A methionine lies exposed on a helix of the target, an HMA domain-containing protein from Rosaceae, with basic side chains nearby and the edge of a β-strand alongside. An 85-residue minibinder is modelled against this surface. All structures and binding outcomes here are computed rather than measured.

Target sequence: MMQKIVIEVQMRSRKHRAKAMKIAAVADGVNSVAFNEEKKDQMVIIGDGVDAASLALCLRKKVGHANLVKVEEVVEDT

Starting binder: MSEVVVSEFDAYVDILKKKIRVRERGINEDGEEIKLTINLDANKNKLEIEAEVPKDFEDFEEGLEEGLKFIEDIIKLSKWEVEEQ

Predicted starting complex, target first:
Amino acid sequence: MMQKIVIEVQMRSRKHRAKAMKIAAVADGVNSVAFNEEKKDQMVIIGDGVDAASLALCLRKKVGHANLVKVEEVVEDT
Amino acid sequence: MSEVVVSEFDAYVDILKKKIRVRERGINEDGEEIKLTINLDANKNKLEIEAEVPKDFEDFEEGLEEGLKFIEDIIKLSKWEVEEQ
């Protein structure tokens, strides 16, 4: 099942943003990661079988305040 | 002499296509904007670097080095088969 996960993370420096991206990109099941252009403190993760809560917890522990904003199922071409 | 006063980091990582884009932006003390874009396509073993810097771009070297390190870290952690040159 493909998911779109949005995590809000407090990333106030270049170092924090780079670290957050590395953590998300190598998490199990992640297919792609980007920062949201409109909300600079949001990361958008596309993946399959991603443990969104664990990812948010890891980001909170290593980067800064982090909240799981949304988990959506990605609609495939039908 | 100038140094980067404000630095922003943007990135996009595509694990499936094995592509990384890093964009870094900074503003030096003179208010001049520094922009750096690094694109890696691991499947094509291709690395492209684009920079929009003042003539005196010596201070962006740290940003370039850090951007390349970020890409290297992703490659290693994701076990991509790319030779670092």
């Amino acid at each position: 099942m493909m998911q779109k996960i949005v995590i809000e993370v407090q990333m106030r420096s270049r170092k924090h943003r780079a670290k957050a991206m590395k953590i998300a990109a190598v998490a199990d099941g992640v297919n792609s990661v980007a920062f949201n252009e409109e909300k600079k403190d949001q990361m958008v993760i596309i993946g399959d079988g991603v443990d969104a809560a664990s990812l948010a917890l890891c980001l909170r522990k290593k980067v800064g305040h982090a909240n799981l904003v949304k988990v959506e199922e990605v609609v495939e071409d039908t | 002499m100038s140094e980067v006063v404000v630095s922003e980091f943007d990135a996009y990582v595509d694990i499936l296509k094995k592509k990384i884009r890093v964009r870094e932006r900074g503003i030096n003390e003179d208010g001049e904007e520094i922009k750096l874009t690094i694109n890696l396509d691991a499947n094509k073993n291709k690395l492209e670097i684009e920079a929009e810097v003042p003539k005196d771009f010596e201070d962006f070297e740290e940003g370039l080095e850090e951007g390349l390190k970020f890409i290297e870290d992703i490659i290693k952690l994701s076990k991509w088969e790319v030779e670092e040159q």

That methionine, Met21, meets the binder's Ala11 and Val13 from strand 1 and Phe70 from the helix. Binder Val13 and Ile15 form backbone hydrogen bonds with target Val33 and Asn31, while acidic binder residues pair with target Arg14, Lys22 and Lys40. Each variant is made from, and compared with, the best design so far, called the reference.

What does G26A/I34M/G63A do to the starting binder?

It is predicted to boost binding and becomes the reference. Ala26 in strand 2 and Met34 in strand 3 make no lasting target contact, like their predecessors. In the helix, Ala63 now grazes target Arg14, while Glu66 stops resting against that arginine but keeps its salt bridge. Replacing flexible glycines may steady the fold, though no single change can be credited.

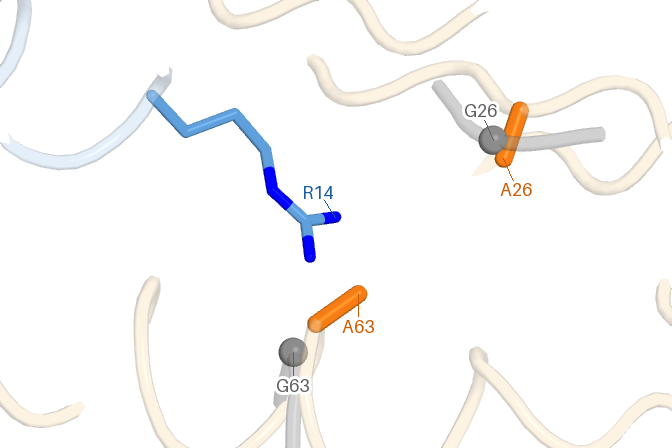
G63A and G26A near target Arg14, with old side chains gray, new ones orange and target residues blue. Only one of the repeated predictions is pictured each time, with dashes for its possible hydrogen bonds; the text counts only contacts that most of the models share.

How does E84L, in a loop near the binder's C-terminus, fare?

This variant is more likely to bind, by the model, and the change is kept. Neither glutamate nor leucine holds a contact with the target, so the contacts do not explain the gain.

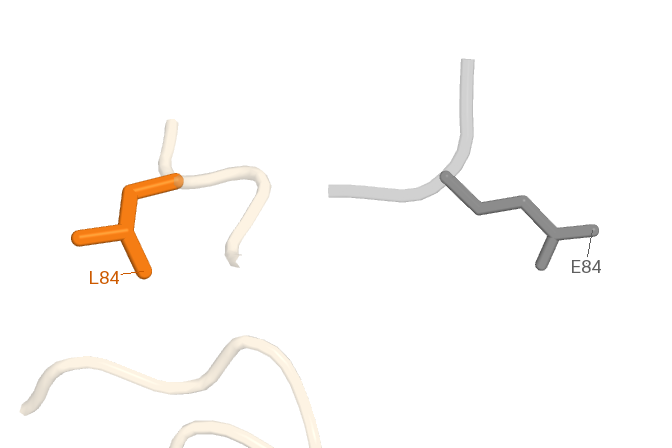
E84L, with the old binder laid onto the new pose and no target residue close enough to draw.

What follows from E8D/Y12S/D73Q?

The changes are predicted to diminish binding, so the reference stands. On strand 1, Asp8 keeps the salt bridge to target Lys40 and adds one to Arg17. Ser12 reaches target Ala34 but not Ser32, both of which the tyrosine covers. In the helix, Gln73 trades a salt bridge with target Lys22 for a hydrogen bond. The smaller surface or the missing charge could be responsible.

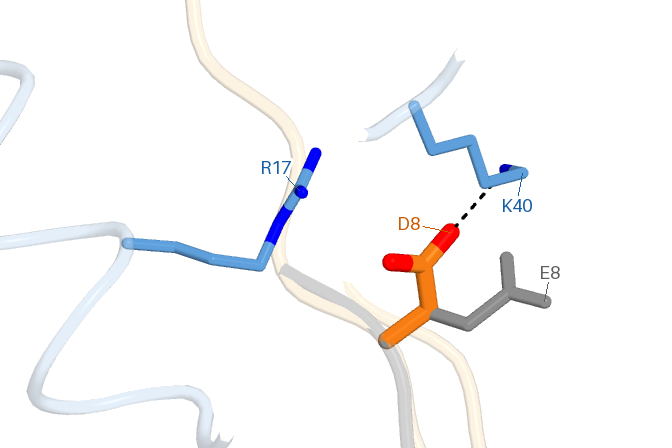
E8D with target Arg17 and Lys40.

What happens when the binder's helix carries A63I/I74S/L77F?

By the model, it is far less likely to bind, and the changes are dropped. Ile63 only brushes target Arg14, as alanine does, and Phe77 takes over leucine's contact with target Val26. Ser74 loses isoleucine's contact with target Lys22. A small polar residue there, or extra bulk at the other positions, may unsettle the helix.

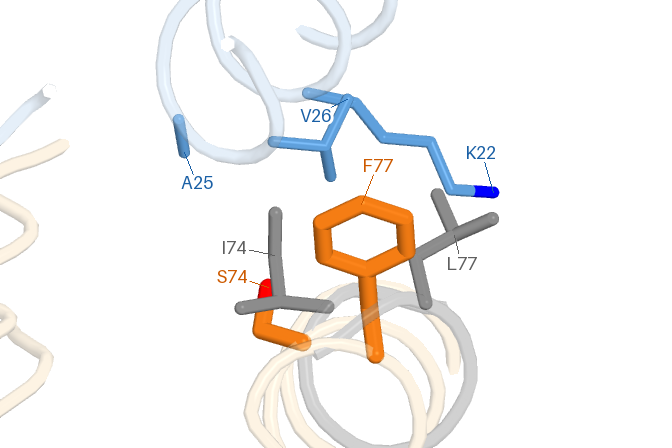
L77F and I74S with target Lys22, Ala25 and Val26.

How does A11G/I15M/I74A compare with the reference?

It is predicted to diminish binding sharply and is set aside. In the loop after strand 1, Met15 preserves isoleucine's contacts with target Ala25 and Asn31. Gly11 only skims target Met21 and the neighbouring strand, whereas alanine sits against the methionine, and Ala74 no longer reaches target Lys22. Lost nonpolar surface is a plausible cause. Shortening Ile74 again accompanies a large loss, but again in company with other changes.

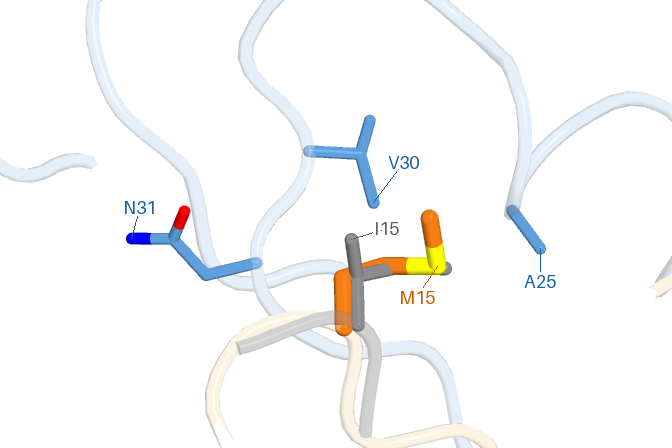
I15M with target Ala25, Val30 and Asn31.

What is the effect of E24I/S78K?

The pair is predicted to boost binding and is carried forward. On strand 2, Ile24 lies against target Arg14 in place of glutamate's salt bridge. In the helix, Lys78 rests on target Val26, which serine scarcely reaches. Arginine and lysine both have hydrocarbon stems that can meet nonpolar partners, which may explain the gain. Elsewhere, binder Tyr12 gains contact with target Val33 and binder Glu62 pairs with target Lys15, while binder Ile74 leaves Lys22, so that particular contact appears dispensable.

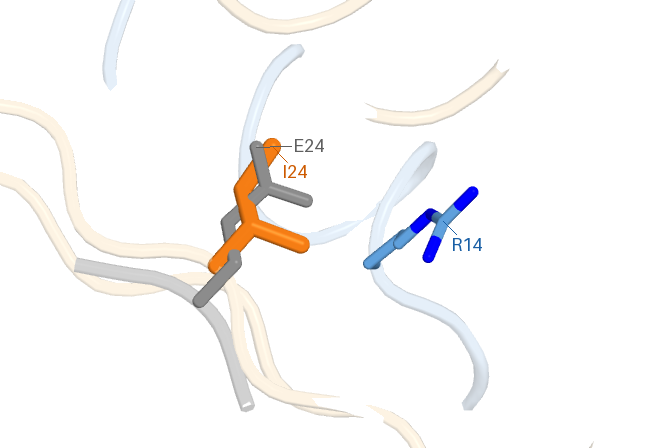
E24I with target Arg14.

What does E8D do by itself?

Predicted binding is about the same, and Glu8 stays. Aspartate again bridges to target Arg17 as well as Lys40, but exposed salt bridges often add little because water competes for the charges. This suggests that the earlier loss with E8D/Y12S/D73Q comes from position 12, position 73 or both.

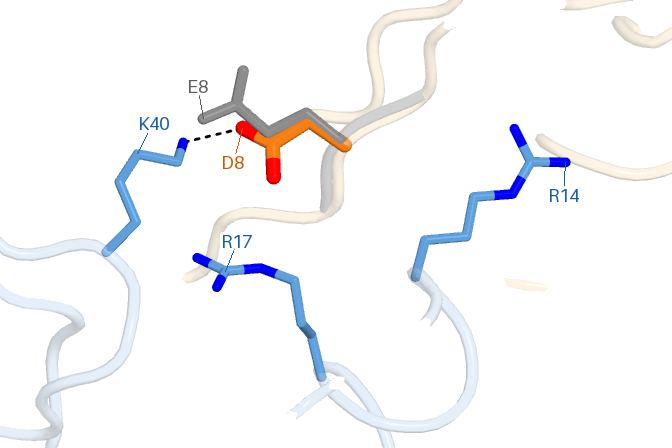
E8D with target Arg14, Arg17 and Lys40.

What comes of F70Y, which adds a hydroxyl to a ring on the binder's helix?

The variant is far less likely to bind, by the model, so Phe70 remains. Tyrosine meets the same target residues, Ala18, Met21 and Lys22, but strand 1 loosens: binder Phe9, Tyr12 and Val13 lose contact with target Phe35, Val33 and Met21, respectively. Perhaps this largely nonpolar patch cannot accommodate a hydroxyl without shifting the binder.

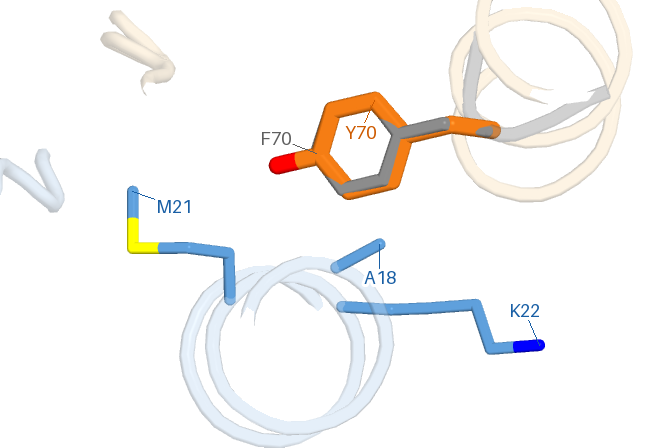
F70Y with target Ala18, Met21 and Lys22.

Where does V6E/D10N/L16K leave the design?

It is about as likely to bind, by the model, and the reference is unchanged. On strand 1, position 6 has no stable target contact either way, and Asn10 adds a glancing touch on target Arg17 to aspartate's on Phe35. In the loop, Lys16 keeps leucine's contact with target Asn31 and forms a salt bridge with target Glu76. Again, an added charge pair comes without a net gain.

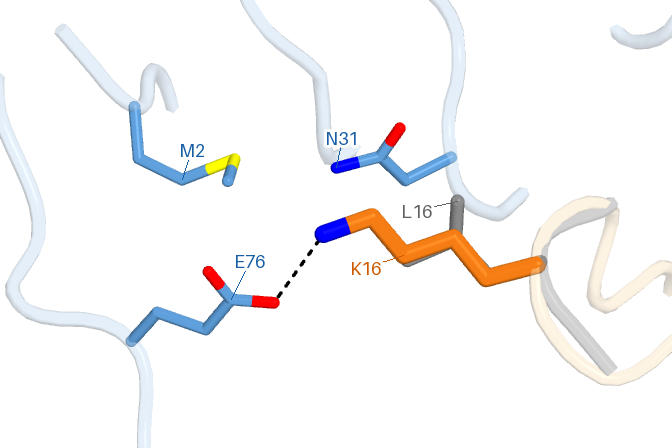
L16K with target Met2, Asn31 and Glu76.

How does the complex respond to V13F/A26V/D73W?

These changes are predicted to diminish binding greatly, and none is kept. Phe13 retains valine's contacts and spreads onto target Val30 and Val33, while Val26, like alanine, just grazes target Arg14. Trp73 covers target Lys22 and Val26 but gives up the salt bridge. Other contacts rearrange: binder Asp14 reaches target Ser32, and binder Leu77 and Lys78 reach target Ala25, but binder Tyr12 leaves Ser32 and Val33, and binder Glu62 parts from Lys15. The larger side chains may displace the binder from a better fit.

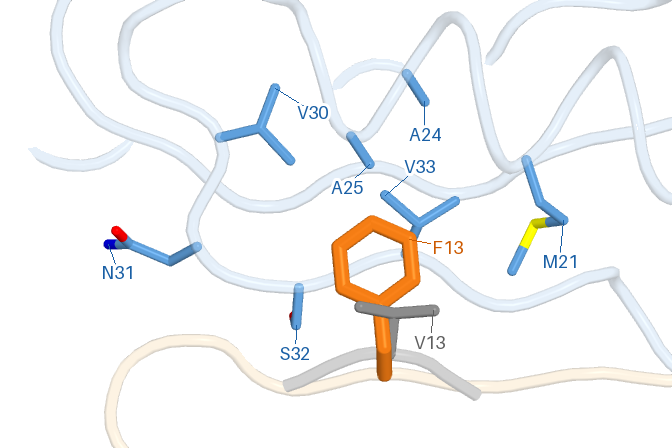
V13F with target Met21, Ala24, Ala25, Val30, Asn31, Ser32 and Val33.

What about A11Y/I24Q, on strands 1 and 2?

The model makes this variant far less likely to bind, and it is discarded. Tyr11 extends beyond target Met21 to Arg17, Ala18 and Phe35, while binder Phe9 loses Ala18 and Phe35, as though the rings compete for space. Gln24 makes only faint contact with target Arg14, where isoleucine lies close. Binder Ile74 regains target Lys22, and binder Tyr12 loses target Val33. Crowding at position 11 and poorer cover at position 24 may both contribute.

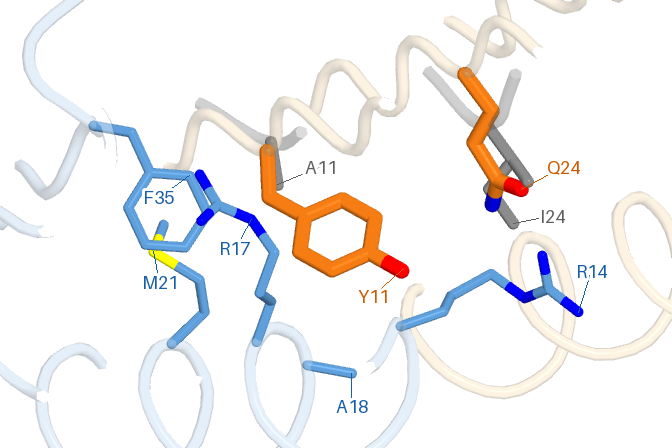
A11Y and I24Q with target Arg14, Arg17, Ala18, Met21 and Phe35.

What results from combining E8D/E66A/F70Y?

The combination is predicted to diminish binding severely, leaving the reference in place. The binder cannot be placed reliably on the target, so its new contacts are unknown. In the reference helix, Glu66 pairs with target Arg14 and leans on Lys15; alanine lacks both its charge and its reach. F70Y alone already brings a large loss and E8D alone does little, so any further cost of E66A is uncertain.

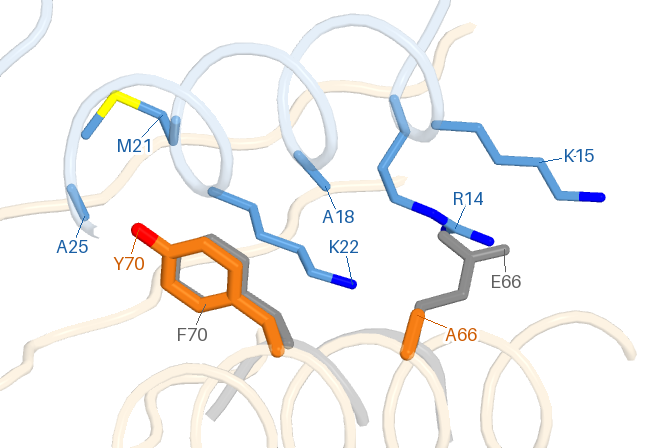
F70Y and E66A with target Arg14, Lys15, Ala18, Met21, Lys22 and Ala25.

How does K78I, late in the binder's helix, turn out?

It is less likely to bind, by the model, and Lys78 is retained. Isoleucine only skims target Ala25 and Val26, whereas lysine lies against Val26. Binder Ser7 gains a hydrogen bond to target Arg14 and Ile74 returns to target Lys22, but binder Tyr12 and Glu66 lose target Val33 and Lys15, respectively. Reach and flexibility seem to matter more here than hydrophobicity.

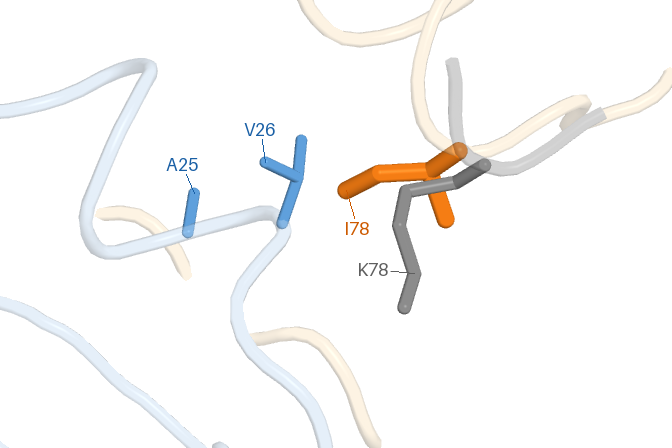
K78I with target Ala25 and Val26.

What does V13S do in strand 1?

It is predicted to diminish binding strongly, so Val13 stays. No trustworthy arrangement of the complex emerges. Valine fits against target Met21 and Ala25 while its backbone pairs with Val33. Serine could offer the same backbone bond, but it is polar and less inclined to form a strand, so it probably undermines both the packing and the pairing.

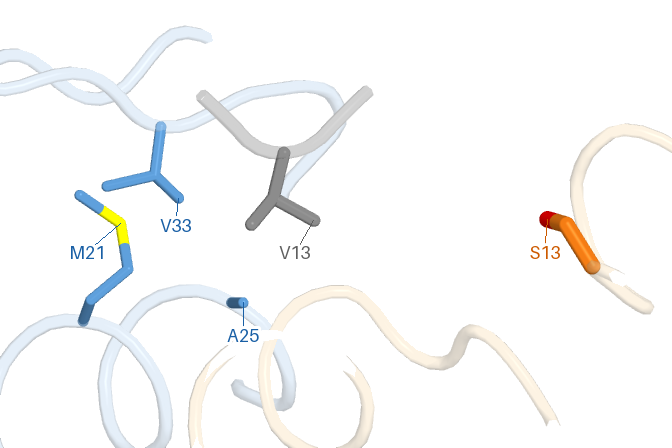
V13S laid onto the earlier design's pose, with target Met21, Ala25 and Val33.

What is the outcome of F70D/K78V in the helix?

This variant is far less likely to bind, by the model, and is not adopted. Asp70 forms salt bridges with target Arg14 and Lys22 but abandons Ala18 and Met21. Val78 meets target Ala25 instead of Val26. Binder Glu8, Tyr12 and Ile24 also lose target Lys40, Val33 and Arg14, respectively. The new charge pairs apparently cannot replace the ring's nonpolar cover, although shortening position 78 may share the cost.

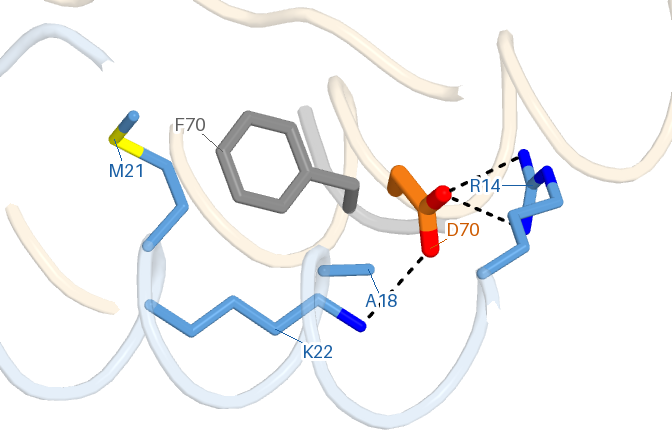
F70D with target Arg14, Ala18, Met21 and Lys22.

How do the loop changes E3K/L16P/E83D compare?

They leave predicted binding essentially unchanged, and the reference holds. Binder positions 3 and 83 make no persistent target contact before or after. Pro16 sits against target Asn31 as leucine does, and binder Tyr12 slips off target Val33 with no evident net penalty.

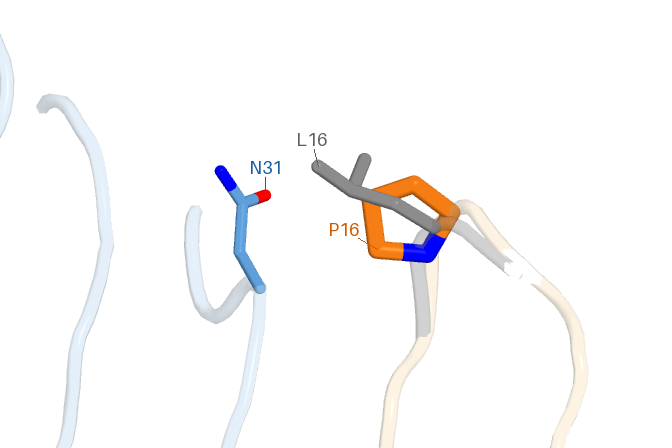
L16P with target Asn31.

The best design overall carries E24I/G26A/I34M/G63A/S78K/E84L. By the model, it is far more likely to bind than the start, and its interface is predicted with confidence.

Final binder: MSEVVVSEFDAYVDILKKKIRVRIRAINEDGEEMKLTINLDANKNKLEIEAEVPKDFEDFEEALEEGLKFIEDIIKLKKWEVELQ

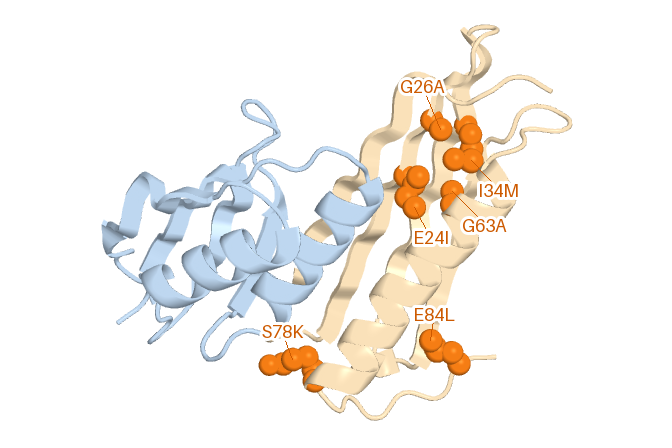
The whole final complex, with the target pale blue, the binder pale orange and side chains that differ from the start as orange spheres.

Against this target, the predictions favor a binder that pairs its backbone with target Asn31 and Val33 and surrounds Met21 with closely fitted nonpolar side chains. On the binder, that means phenylalanine at 70, valine at 13 and probably alanine at 11, flanked by the rings of Phe9 and Tyr12. The preferred design also sets Ile24 against target Arg14, and Leu77 and the long Lys78 against target Val26. Around this centre, binder Glu8, Asp59, Glu62, Glu66 and Asp73 complement the target's arginine and lysine charges, though extra salt bridges bring no clear benefit. Binder position 16 tolerates quite different residues.

The predictions argue most directly against a hydroxyl on the ring at binder position 70, serine at 13 and a shorter, branched side chain at 78. On the weaker evidence of combined changes, they also discourage a charge at 70, large rings at 11 or 13, glycine at 11, trimming Tyr12 or Ile74, and removing the charge of Asp73.